The target is a single-stranded DNA-binding protein from Streptomyces, from the family that coats exposed DNA during replication and repair. The site lies mostly on its β-strands, where aromatic side chains sit among arginines, threonines and small hydrophobic residues.

Target sequence: MNETMVTVVGNVATTPVYRELPTGPVARFRLAVPTRKYDRVQNTWSDGHTNFFTVWAWRALGTNVQGSVSVGEPVIVQGRLRVRDEERGGQHWTSADIEAVVVGHDLSRGTAAFRRVLKANPALTEPALREPALREPAAERDGEPSPVGR

The starting design is a 93-residue minibinder: HPRRRGLDIIAPLERTFELAGKRRRIMAVLIRYGDGRAKVFANIYEIDDPGAPFVEEQALEIDELDLPPARQRELLEEGVALAIEQLAARLAQ

Predicted complex (target, then binder):
Amino acid sequence: MNETMVTVVGNVATTPVYRELPTGPVARFRLAVPTRKYDRVQNTWSDGHTNFFTVWAWRALGTNVQGSVSVGEPVIVQGRLRVRDEERGGQHWTSADIEAVVVGHDLSRGTAAFRRVLKANPALTEPALREPALREPAAERDGEPSPVGR
Amino acid sequence: HPRRRGLDIIAPLERTFELAGKRRRIMAVLIRYGDGRAKVFANIYEIDDPGAPFVEEQALEIDELDLPPARQRELLEEGVALAIEQLAARLAQ
């Protein structure tokens, strides 16, 4: 099995797009990853090209990404790299995608508030009772500690 | 390892529009680099197709030190307009 595992560090460049598909929830966002180049004339490093990746986060990771990251935030993503070629509407599209295994805030560049995910009893999680939590703004999360118990 | 400066994403702008019979969302950001350059990038996707790839456009490159909020908004609006024009041209081919 020849999966290409990558770890990339960058900034969230789009609001995560969240959908509940028949195969489970998914969130996707663009990750901007700067490169560096050496200026031999000035003997200095400067910013080079910025690469963009599409990060795919499935199931529970997708729900957590939707509630946890916003545009601009520094993140570390680890997962499987896929280069996709697709034809849509007579046009060819190539993208560099990461099927994420882990997404986390890059604490070398800021702080983050951790909240433990509570396990829901399926008999108690009516659709109307679950809706509001998936729409909270990520930029100003409440910061309250996770409740004890589940 | 050379030292790395992270990107500074200093403003976002999001808008819904229709092009070529599809509802689309454009998500533009102004990115400030450590060397003082700034760029507007736009990412566009089809709203009704969650599997459709993002289309990426680098719309503007800016070499200005002072970017107050009104200037940031102006650049984002210009970048959005250019990105939509570029996508329209691609789809017309």

Every structure and outcome here is a prediction, with no measurement behind it.

The first step combines M27I, F41G and L87F, and the variant is predicted to be a far worse binder than the parent sequence (the best design so far). In the binder's third strand, Phe41 rests against target Phe52, a contact glycine cannot make. Binder Ile27 keeps target Thr14 but loses Thr15, while Phe87 in the helix gains target Trp93. I suspect the missing ring most, since glycine also suits strands poorly, but it isn't tested alone.

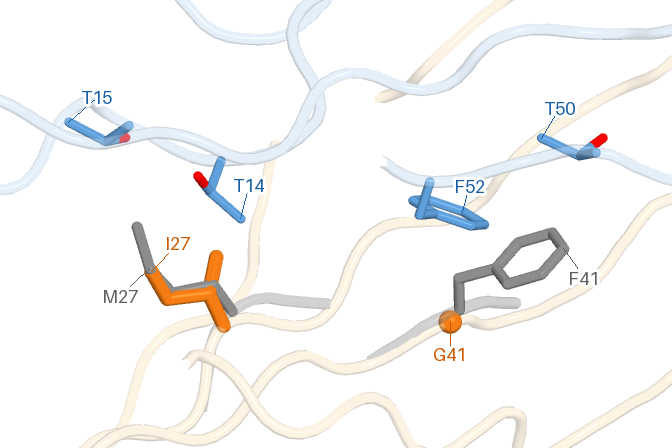
M27I and F41G near target Thr14, Thr15 and Phe52, with old side chains gray, new ones orange and target residues blue. In every panel, a dashed line is a polar contact in that particular model; only those that persist from model to model count as bonds in the text.

With L7M, R37Q and A52E, predicted affinity falls sharply. Binder Met7 still lies against target Ala32 and Pro34, but the backbone hydrogen bond to Asn11 goes, and Gln37 gives up only a marginal contact. Binder loop position 52 trades a backbone hydrogen bond to target Arg28 for a salt bridge with Arg19, and the binder shifts on the site. The new charge pair apparently cannot pay for that rearrangement.

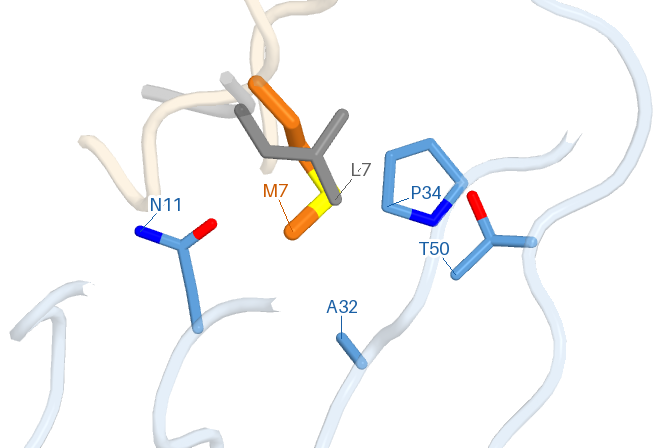
L7M beside target Asn11, Ala32 and Pro34.

Next, P2L, L7G and V29W are expected to weaken the complex greatly. No reliable bound arrangement emerges, so the explanation is a guess. The substitutions alter binder Pro2 against target Trp45, strip away the leucine covering target Ala32 and Pro34, and put a bulky ring where valine only grazes target Ala13 and Val71.

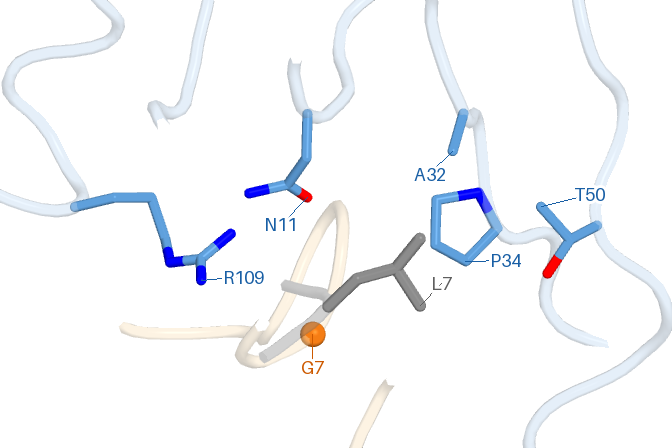
L7G with target Asn11, Ala32, Pro34 and Arg109.

When I31V, D49N and L91P enter the parent sequence, modelled binding declines. Neutralizing binder Asp49 removes its salt bridge with target Arg88, and Val31 loses a faint contact with target Phe52. Proline may also fray the end of the binder's helix, so the blame could be shared.

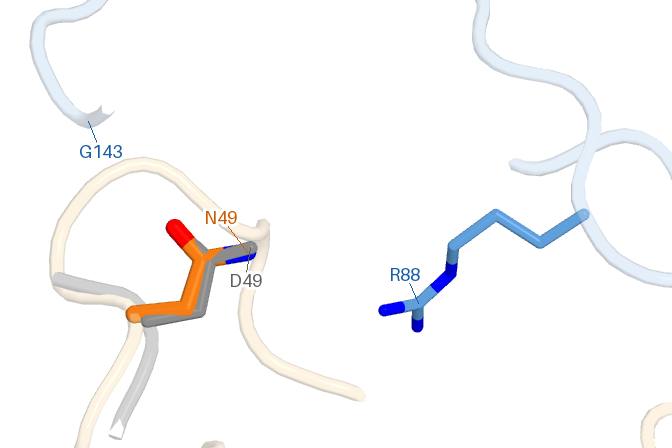
D49N with target Arg88 and Gly143.

The R3M variant keeps about the predicted strength of the parent sequence. In the binder's N-terminal loop, an arginine skimming target Arg36 becomes a methionine lying on target Trp45, and the neighboring binder Arg4 gains a backbone hydrogen bond to that Arg36. These contacts bring no clear benefit, and R3M is not kept.

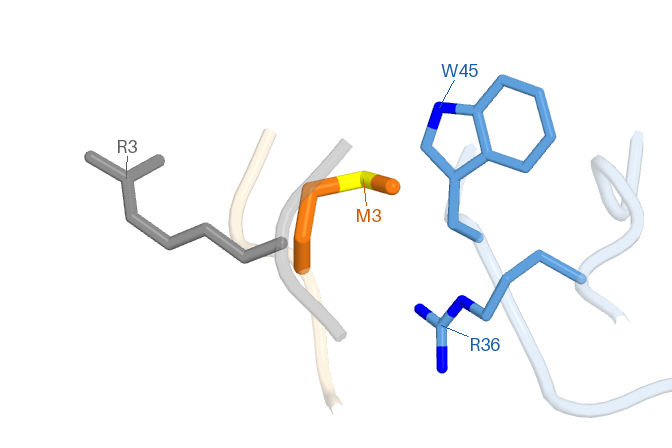
R3M near target Arg36 and Trp45.

The E14W, F41L and Y45W variant is computed to be a far worse binder, and it has no dependable placement on the target. All three are strand positions that contact the target in the parent sequence: Glu14 hydrogen-bonds to target Thr15, Phe41 meets target Phe52, and Tyr45 covers target Val17. Reshaping them together plausibly spoils the fit of the sheet.

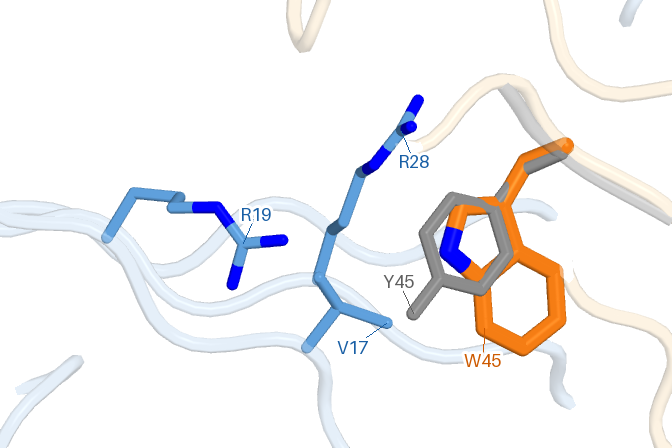
Y45W laid onto the parent's pose, near target Val17, Arg19 and Arg28.

For F54Y alone, predicted affinity rises, and this variant becomes the parent sequence. Either ring in this binder loop sits against target Arg28, Arg30 and Thr54, and aromatic faces generally pair well with arginine's flat guanidinium group. Elsewhere, binder Asn43 gains target Phe52 and binder Leu87 gains target Trp93. The binder may settle a little differently, since the local contacts don't explain the gain.

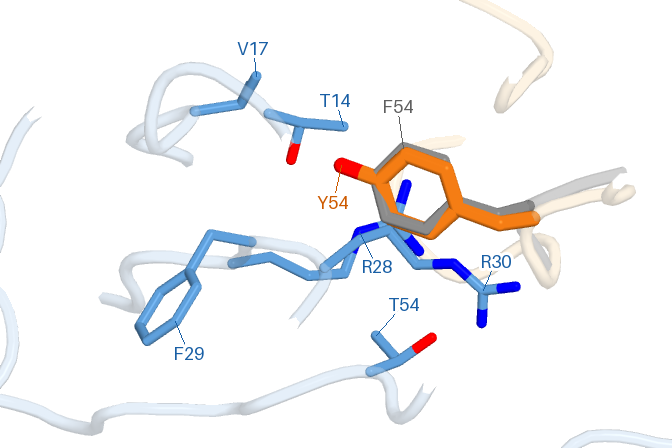
F54Y among target Arg28, Arg30 and Thr54.

Adding P12H, N43F and A81P is expected to strengthen the complex, and all three carry forward. In the binder's third strand, Phe43 gives up asparagine's hydrogen bond to target Arg30 but keeps the packing against Thr14, Arg30 and Phe52 and extends it to Ala13. Binder Ile31 also closes on target Phe52, although the binder's backbone hydrogen bond to target Asn11 is lost. Binder His12 meets target Val71 as proline did, and Pro81 makes no lasting contact. The longer reach at 43 is a plausible contributor, but this step doesn't isolate it.

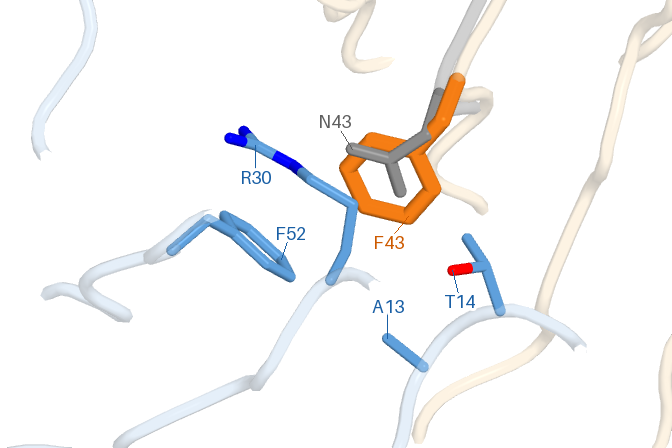
N43F with target Ala13, Thr14, Arg30 and Phe52.

When E14H, R25Y and R90N are introduced, predicted binding holds steady, and the parent sequence stays. Binder position 14 loses its hydrogen bond to target Thr15, which the new Tyr25 only brushes. In the helix, position 90 exchanges packing on target Trp93 for a backbone hydrogen bond to target Gln91. Either these contacts matter little or the changes cancel.

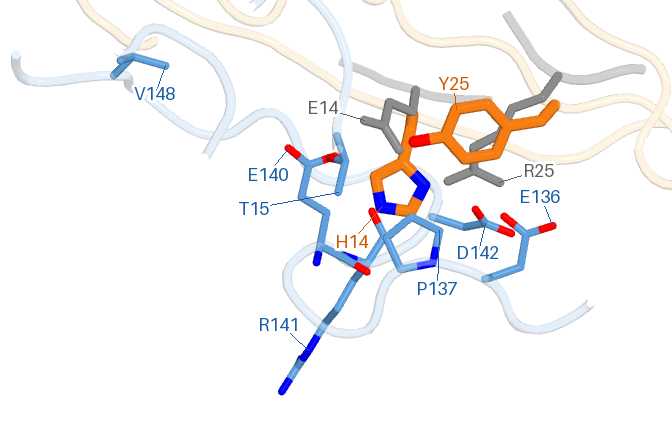
E14H and R25Y with target Thr15, Arg141 and Asp142.

The modelled interaction with L7M, G51E and Y54F keeps its strength, and the set is not adopted. Binder Met7 adds target Ala32, Glu51 retains the backbone hydrogen bond to target Arg84, and Phe54 keeps tyrosine's partners while adding target Val17. Undoing F54Y costs nothing evident in this company, so I wouldn't call the hydroxyl essential.

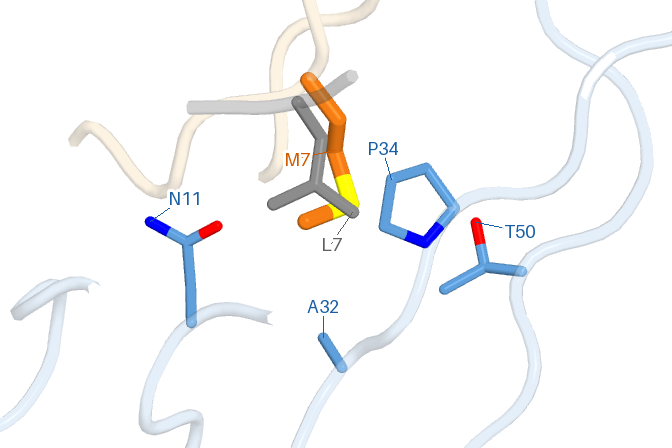
L7M against target Asn11, Ala32, Pro34 and Thr50.

The R5N variant is predicted to be as good a binder as the parent sequence, which stays in place. Asparagine removes a positive loop charge near target Arg36 and only skims target Arg109. Any relief from repulsion may be small, or offset by the loss of a salt bridge between binder Glu46 and target Arg88.

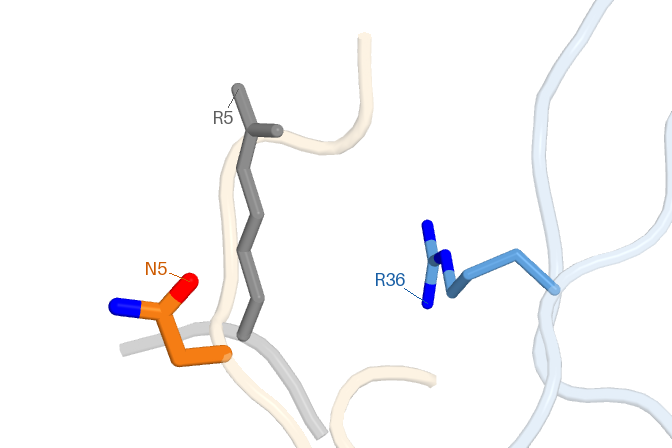
R5N beside target Arg36.

For R4K, L7F and Q93S, computed affinity stays level, and none is kept. Binder position 4 has no stable contact either way, Phe7 spreads onto target Ala32 and Thr50, and Ser93 hydrogen-bonds to target Gln91. However, the binder shifts and loses backbone hydrogen bonds to target Asp47 and Arg19, which may cancel the gains.

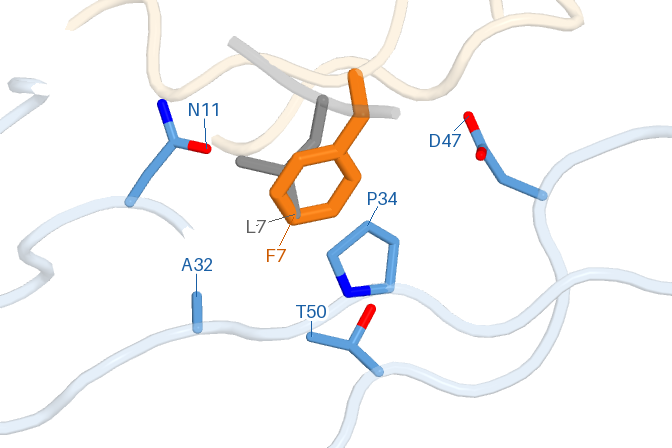
L7F with target Asn11, Ala32, Pro34 and Thr50.

R4Q, I9L and E56L together are expected to weaken the complex. Binder position 4 remains uninvolved, and Leu9 keeps target Ala13 and Gly72 while adding Asn11. In the fourth strand, Leu56 still touches target Phe52 but cannot form glutamate's salt bridge with target Arg30. That lost charge pair is the likeliest cause.

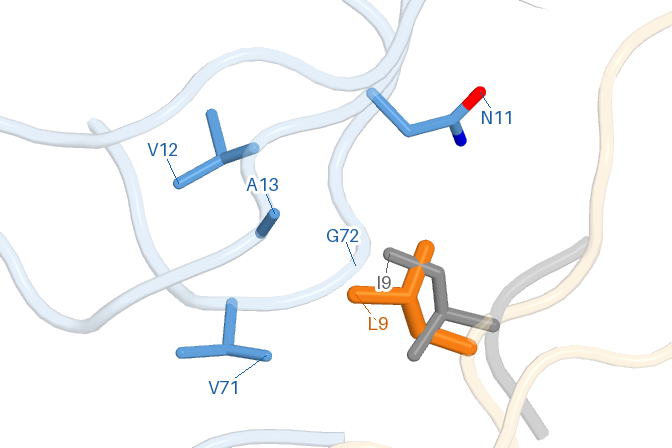
I9L near target Asn11, Ala13 and Gly72.

When G6H, M27E and G51F go in, predicted binding improves, giving a new parent sequence. Binder Phe51 keeps the loop's backbone hydrogen bond to target Arg84 and lays a ring against target Leu21, Trp56 and Trp58, a hydrophobic patch that glycine cannot cover. In the second strand, Glu27 preserves methionine's packing on target Thr14 and Thr15 and hydrogen-bonds to both the backbone and side chain of Thr15, which binder Glu14 releases. Binder His6 leans on target Arg109. Any of the three could contribute.

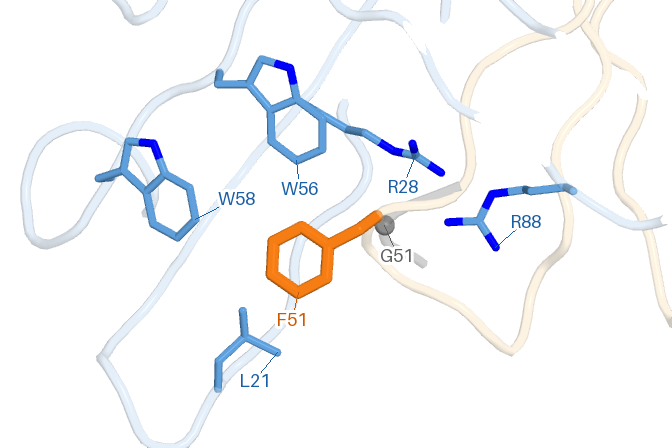
G51F with target Leu21, Trp56 and Trp58.

The H6G, G34A and D35S variant keeps the predicted strength of that parent sequence and does not replace it. Gly6 loses target Arg109, while the binder's 34–35 loop trades backbone hydrogen bonds and a like-charge pairing with target Asp47 for a serine hydrogen bond. Since His6 can go without evident cost here, the previous gain probably owes more to Glu27, Phe51 or both.

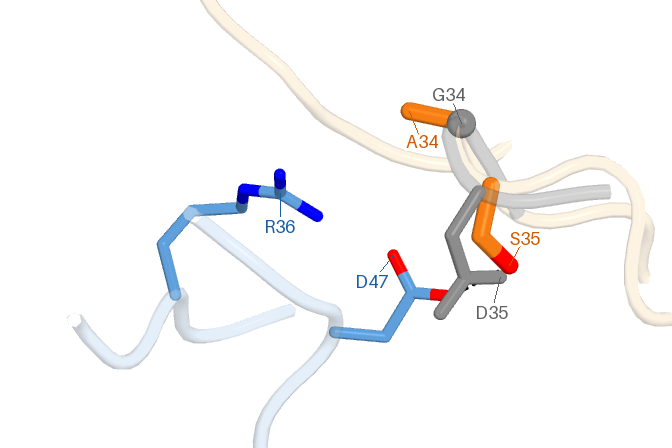
D35S and G34A near target Arg36 and Asp47.

The F43Q variant is modelled as binding about as well as the parent sequence, which keeps its phenylalanine. Glutamine loses target Ala13 but still lies against Thr14, Arg30 and Phe52, and it restores a hydrogen bond to Arg30. Binder position 43 therefore seems not to need a ring, as a long polar side chain can serve too.

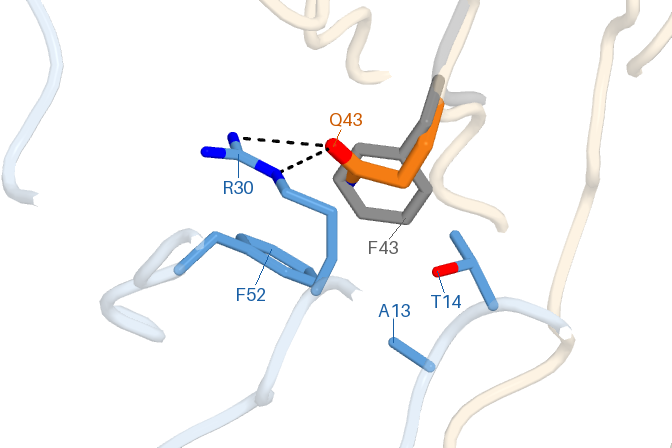
F43Q among target Ala13, Thr14, Arg30 and Phe52.

The best design overall carries G6H, P12H, M27E, N43F, G51F, F54Y and A81P. It is predicted to bind far better than the start, with a confidently modelled interface: HPRRRHLDIIAHLERTFELAGKRRRIEAVLIRYGDGRAKVFAFIYEIDDPFAPYVEEQALEIDELDLPPARQRELLEEGVPLAIEQLAARLAQ

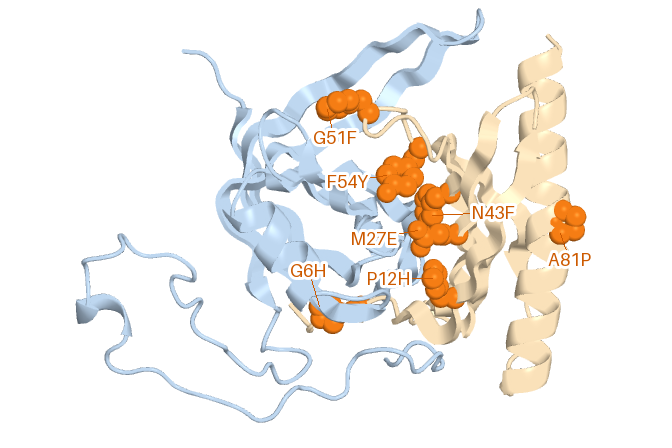
The whole final complex, with the target pale blue, the binder pale orange and side chains that differ from the start as orange spheres.

For this target, the predictions favor a binder sheet that covers target Arg30 and Phe52, with phenylalanine at binder position 41, phenylalanine or glutamine at 43, and glutamate at 56 to pair with the arginine. They favor aromatic loop residues at 54, against target Arg28 and Arg30, and at 51, against target Leu21, Trp56 and Trp58. Binder Glu27 suits target Thr15, binder Asp49 suits target Arg88, and position 7 accepts several sizable hydrophobic residues over target Pro34. Most of these preferences come from grouped substitutions, so hold them loosely. The combinations to avoid put glycine at 7 or 41, remove the acids at 49 or 56, put glutamate at 52, or crowd the contacting strands with tryptophan. Changes at binder positions 3 to 5 offer little predicted return.